Designing a helical minibinder against MraZ

The target is the transcriptional regulator MraZ from Verrucomicrobiota: MSIFRHFRFGPLDRQLDTKGRISLPVDWRPPAEESFYLVKVKVFGVPGLRALTQGAFAKKLEDIEGLPDSTPRLRDQAKNMLFGATVEGNVSAQGKLTIPKALAEAHGMSLPGTVTLIGRGDSFEIFTPENATTLETAEAREREENSMINDVLNLS

The starting design is a minibinder of 64 residues: SEEEERLRRILNIIQSSKDYARSQMAASSAGSSASRRARNVYRMLSKLERNIRRQLRRAERERQ

Co-folded model of the target and the binder:
């Protein structure tokens, strides 16, 4: 059983066209006829979009239901906040992900323009190149301040 | 199987969330932003539900 099927690695720059479309690497594309869920996120305080497959989104719902020491009201609030932060991103037969124009503009993404995709394994994130650089700096600082992470990874 | 059981749990979560969205539509004025948001959530969850049911049917066929 391959644990790396649909596993996304590394940063990649891609062109976002005038209609808000990005060609995804073949290995990053979802099952046929499946969209991504684009979730508005902040990673180390840096705004971006996280692309979840439908399976990964369903797992997020499971995680909310399993929150320890949570009440039904808290879990309903968390789900509503997740839904409110989520937009569907259609993927064409050619492997092009569409980011709705309003969403791209809200994140400072030019149409057309360049975005940086960051593979996170079972998901990926989308940032402007400027924000991806800011994120890289923040991650490097966190590694320097957290000896457990640094001891395991030895990343520069 | 564990996969089938997990998919059924996810469907229950989706149904509960759809029921909540429907109750919010009923409690909101027609045409309000709250009503539109609840309707959009309901539609999103319906698409997710169809996808999860398709996965469940596939898993059931593979188990035979």

Two binder helices lie against a target site that combines nonpolar and aromatic side chains (Y37, F57, A58, F83) with polar ones (Q54, N80, T86) and acidic ones (E62, E65, E88). All structures and effects described here are computed predictions, untested by experiment. Each round alters the reference, meaning the best design so far, and its changes are kept only if they improve on it.

Problem 1. Binder E4, in helix 1, has no stable contact with the target. Is E4I predicted to gain affinity?

Solution. No, predicted affinity is essentially unchanged. Isoleucine also fails to engage the target, so its nonpolar surface probably has nothing to cover.

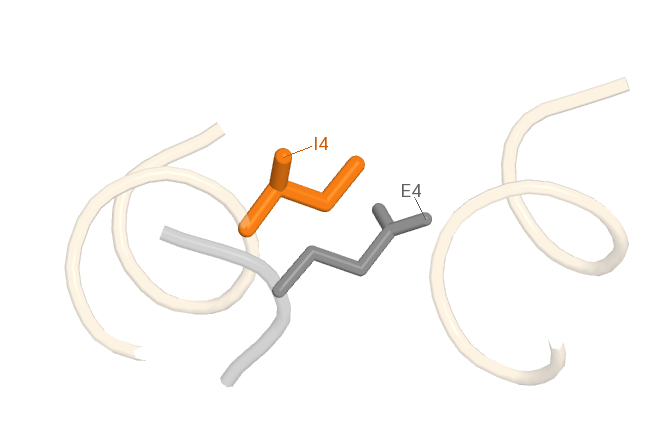
E4I, with the old side chain gray and the new one orange; target residues, blue in other close-ups, are too distant to appear. Each close-up shows one of several predicted models, with close polar atoms joined by dashes; the text counts only contacts that most of the models share.

Problem 2. Binder S23, also in helix 1, makes no lasting target contact. Is the S23A variant predicted to bind worse than the reference?

Solution. No, they are comparable in the model. Alanine stays out of the interface, while binder L48 trades target Y37 and F57 for A58 at no evident cost.

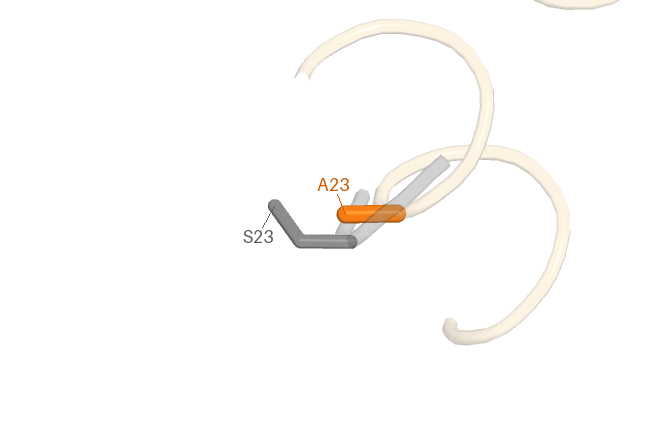
S23A, with no target residue near enough to draw.

Problem 3. Binder R37, in helix 2, has no regular partner on the target. Does the R37N version improve predicted binding?

Solution. No, predicted binding is on a par. Asparagine finds no partner either, suggesting that this positive charge is dispensable.

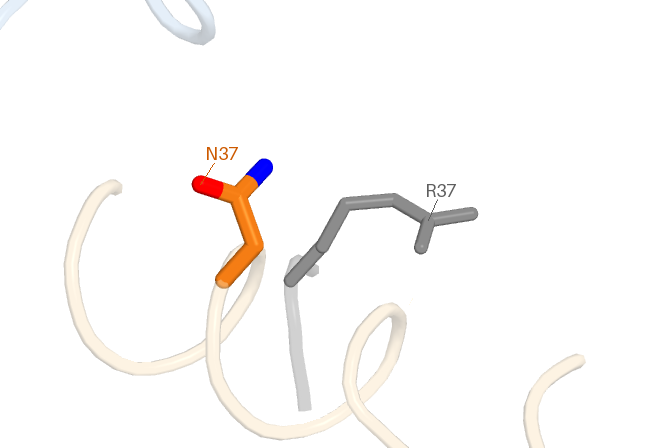
R37N, with no target residue in drawing range.

Problem 4. Binder R54, further along helix 2, holds no consistent target contact. Is R54S expected to raise affinity?

Solution. No, expected affinity stays about level. Serine does not engage the target, and binder L48 loses its contact with target Y37, apparently with little consequence.

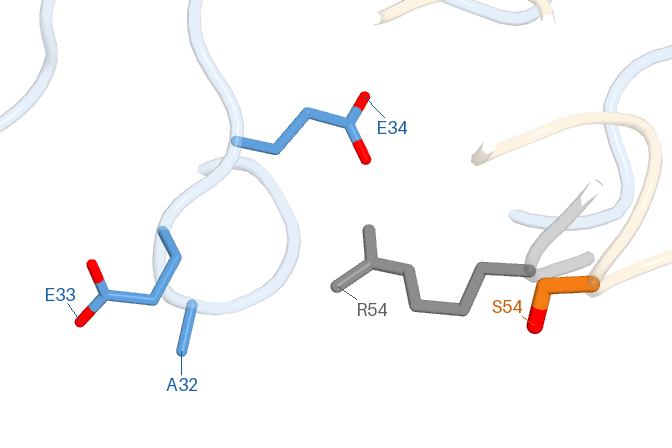
R54S near target A32, E33 and E34.

Problem 5. Binder I13 in helix 1 rests against target E65, and binder M44 in helix 2 against target Y37, F83 and T86. Is I13H/M44Q predicted to bind worse than the reference?

Solution. Yes, predicted binding is worse, and the starting design stays. The variant cannot be placed reliably on the target. Making both nonpolar side chains more polar plausibly weakens packing, but neither change can be blamed alone.

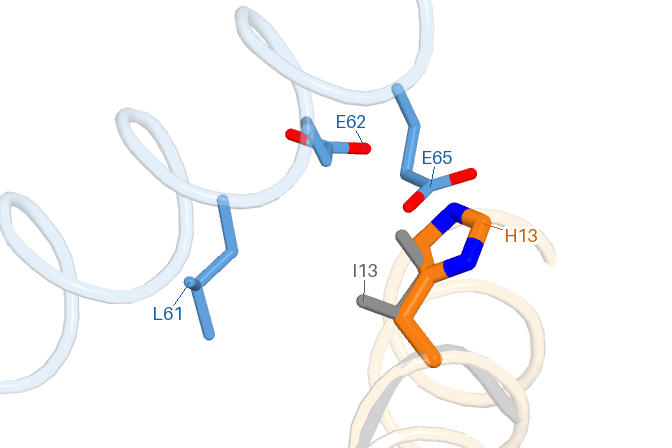
I13H, overlaid on the earlier design's pose, with target L61, E62 and E65.

Problem 6. Binder R6, in helix 1, lies against target E62 and forms a salt bridge with it. Compared with the reference, does R6N improve modelled binding?

Solution. No, modelled binding is much the same. Asparagine lets go of E62, and binder I10 and L48 lose target A58 and Y37, respectively. The bridge seems to contribute little, as is common when water competes for the charges.

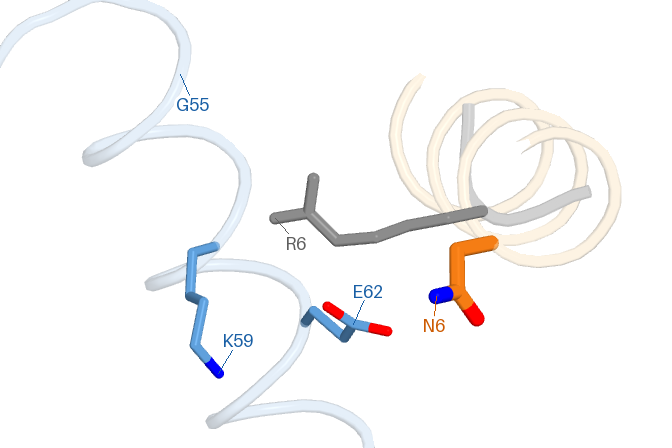
R6N beside target G55, K59 and E62.

Problem 7. Binder S17, in helix 1, touches target F83. Is S17F a gain-of-affinity change in the model?

Solution. Yes, predicted affinity improves greatly, and S17F enters the reference. The ring reaches target L61, I64, E65, K79 and F83. It probably fills a largely nonpolar hollow that serine leaves open. That appears to outweigh losing the salt bridge from binder R9 to target E62 and the contacts of binder M44 and L45 with target F83.

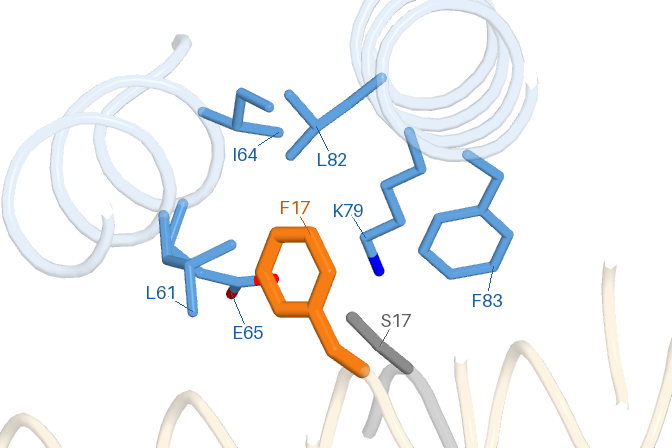
S17F among target L61, I64, E65, K79, L82 and F83.

Problem 8. Binder V41, in helix 2, also meets target F83. Is the V41A variant expected to bind worse than the reference?

Solution. No, it is predicted to bind better, and V41A is kept. Alanine still touches target F83, and binder L45 regains its contact there. Hydrogen bonds appear from binder S16 to target E65 and from binder K47 to target N90. A smaller side chain may let the binder settle more snugly, and alanine also suits a helix better than valine does.

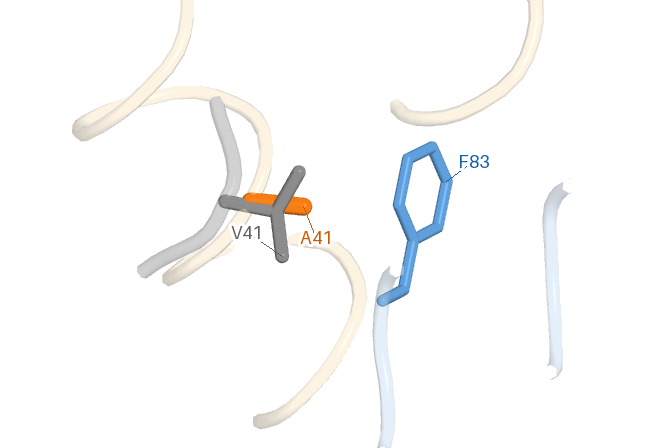
V41A next to target F83.

Problem 9. Binder Y20, in helix 1, lies against target D76, K79, N80 and F83, with a hydrogen bond to N80. Does Y20R improve predicted binding?

Solution. No, predicted binding declines sharply. No dependable bound arrangement emerges. Arginine is long and can form hydrogen bonds, but it probably cannot replace the broad, rigid face of the ring.

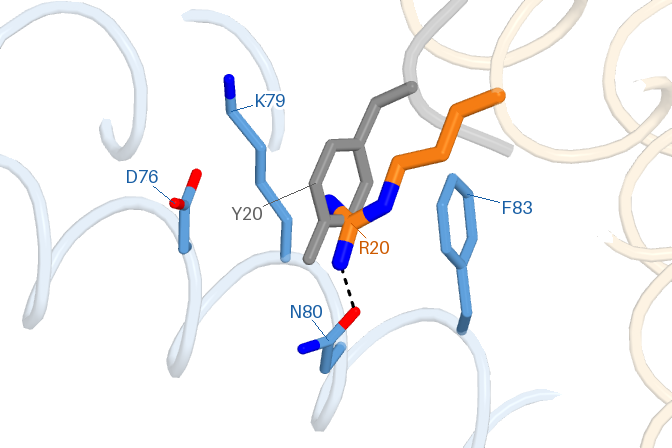
Y20R with target D76, K79, N80 and F83.

Problem 10. In helix 1, binder S16 hydrogen-bonds to target E65, while binder F17 nestles among target L61, I64, K79 and F83. Is S16D/F17S predicted to gain affinity?

Solution. No, it greatly reduces predicted affinity, and the binder's placement becomes uncertain. Losing the ring is a likely cause, given round 7. Aspartate may also repel target E65, though its effect is not isolated.

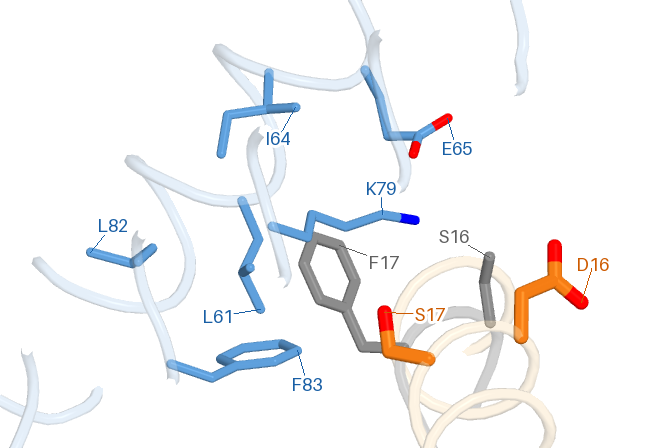
S16D/F17S with target L61, I64, E65, K79, L82 and F83.

Problem 11. Binder Y20 spans target D76, K79, N80 and F83 in the reference. Is the Y20S variant worse at binding in the model?

Solution. Yes, modelled binding is far worse. Serine touches target F83 and hydrogen-bonds to K79, but no longer reaches D76 or N80. Together with Y20R, this suggests that polar bonding cannot make up for tyrosine's shape and coverage.

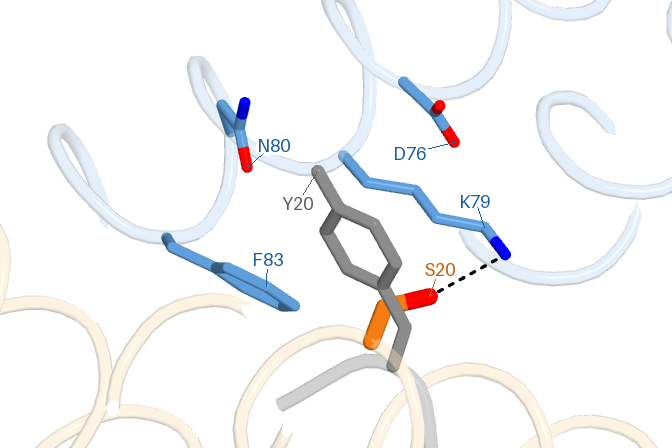
Y20S with target D76, K79, N80 and F83.

Problem 12. Binder F17 contacts target L61, I64, K79 and F83, and binder A21, a helical turn away, touches F83. Does F17L/A21S improve expected binding over the reference?

Solution. No, expected binding falls steeply, and the model settles on no trustworthy arrangement. Leucine may fill the hollow less fully, and serine may put a hydroxyl against a nonpolar ring. Their effects cannot be separated here.

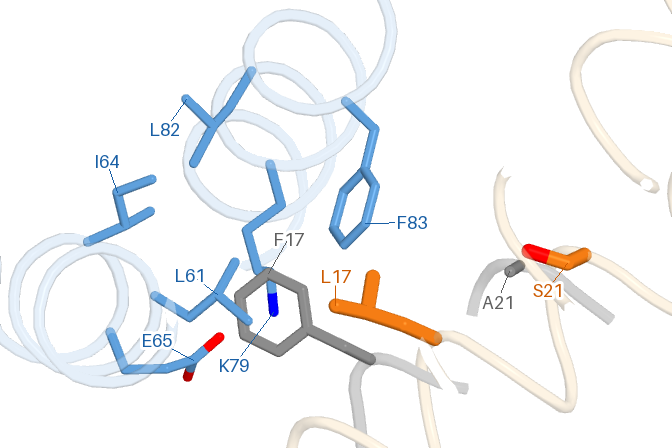
F17L/A21S with target L61, I64, E65, K79, L82 and F83.

Problem 13. Binder L45, in helix 2, leans on target F83. Does L45I raise computed affinity?

Solution. No, computed affinity is about the same, so leucine stays. Isoleucine keeps the contact, suggesting some tolerance of nonpolar shape. Binder S16 gains a hydrogen bond to target K79, while binder R54 loses a salt bridge that the reference now makes with target E33.

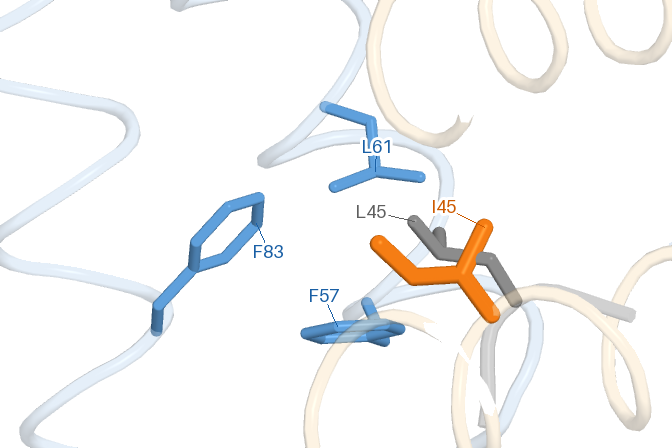
L45I near target F57, L61 and F83.

Problem 14. Binder A41 sits against target F83. Is A41T predicted to bind worse than the reference?

Solution. Yes, predicted binding is much worse. Threonine still touches F83, so the contacts do not explain the drop. Both threonine and valine branch near the backbone and fare worse than alanine, which suggests crowding or a less stable helix. Threonine's hydroxyl may add a further cost.

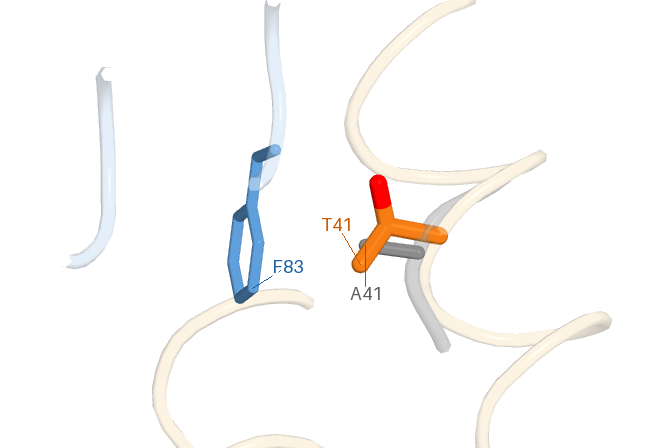
A41T next to target F83.

Problem 15. In helix 2, binder M44 touches target Y37 and T86. Binder K47 lies along target E88, forms a salt bridge with it, and hydrogen-bonds to target S35 and N90. Does M44Q/K47N improve modelled binding?

Solution. No, modelled binding declines heavily. Both new residues contact only target E88, glutamine by packing and asparagine by a hydrogen bond. Binder Q55 also loses its hydrogen bond to target E34. Lost nonpolar packing, lost charge pairing or both could be responsible.

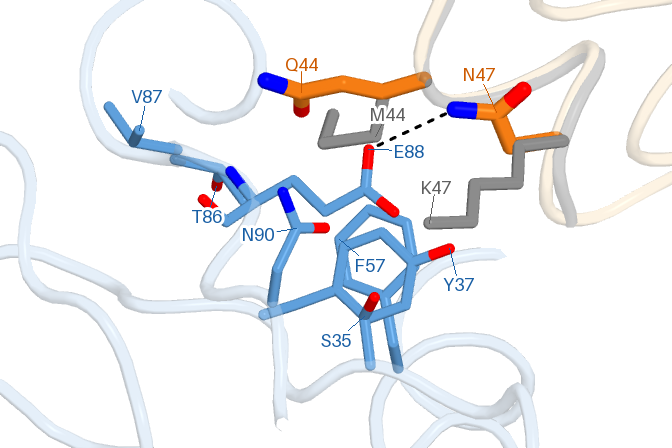
M44Q/K47N with target S35, Y37, F57, T86, V87, E88 and N90.

Problem 16. Binder A21 in helix 1 touches target F83, and binder I52 in helix 2 touches target Q54. Is A21F/I52Y predicted to gain affinity?

Solution. Yes, predicted affinity improves, and both changes are kept. Binder F21 meets target K79 and F83, while binder Y52 meets target Q54 and A58. Binder M44 regains target F83 as binder Y20 leaves it, and binder I10 and K47 lose target A58 and N90, respectively. The larger rings probably cover more of the site, but neither earns the credit alone.

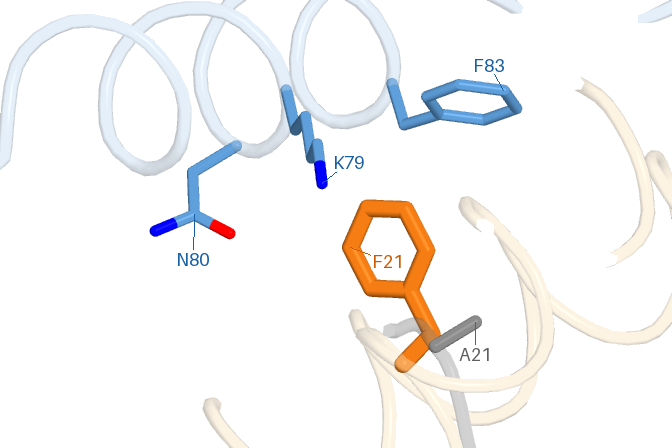
A21F beside target K79, N80 and F83.

Problem 17. Binder Q24, in helix 1, has no persistent target contact. Is the Q24K variant expected to bind worse than the reference?

Solution. Yes, expected binding is far worse, and glutamine stays. The variant has no reliable placement, and the contacts offer no explanation. Repulsion between the added charge and nearby basic residues is only a possibility.

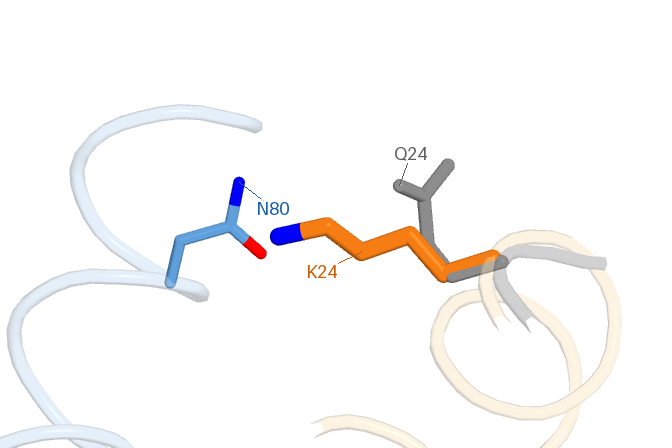
Q24K, overlaid on the earlier design's pose, with target N80.

The best design overall carries S17F/A21F/V41A/I52Y and is predicted to bind far better than the start: SEEEERLRRILNIIQSFKDYFRSQMAASSAGSSASRRARNAYRMLSKLERNYRRQLRRAERERQ

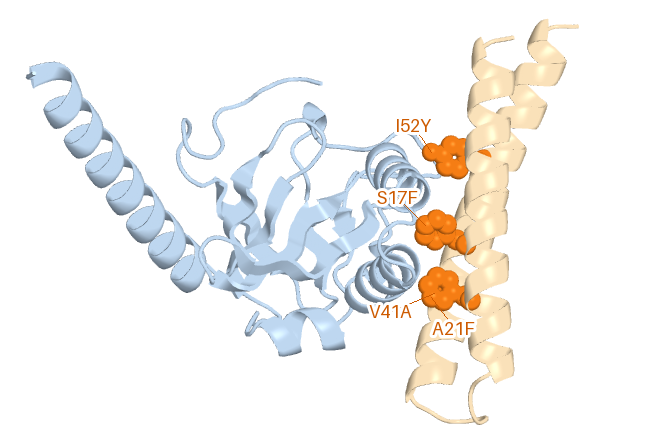
The final complex, with the target pale blue, the binder pale orange and the side chains that differ from the start as orange spheres.

The predictions favor a binder that surrounds target F83 and its neighbors with nonpolar side chains. On binder helix 1, that means phenylalanine at 17, reaching target L61, I64, K79 and F83, and tyrosine at 20, covering target D76 and K79 and hydrogen-bonding to N80. On helix 2, it means a small alanine at 41 and either leucine or isoleucine at 45. Aromatic rings at binder positions 21 and 52 are favored as a pair.

Around this core, the predictions support keeping binder I13 and M44 nonpolar and binder K47 positive opposite target E88, though that evidence comes from combined changes. Binder L48 and N51 contact target Q54 but are never varied. The changes tried at binder positions 4, 6, 23, 37 and 54 make little difference on the starting design. The predictions disfavor removing the rings at 17 or 20, placing valine or especially threonine at 41, and introducing lysine at 24.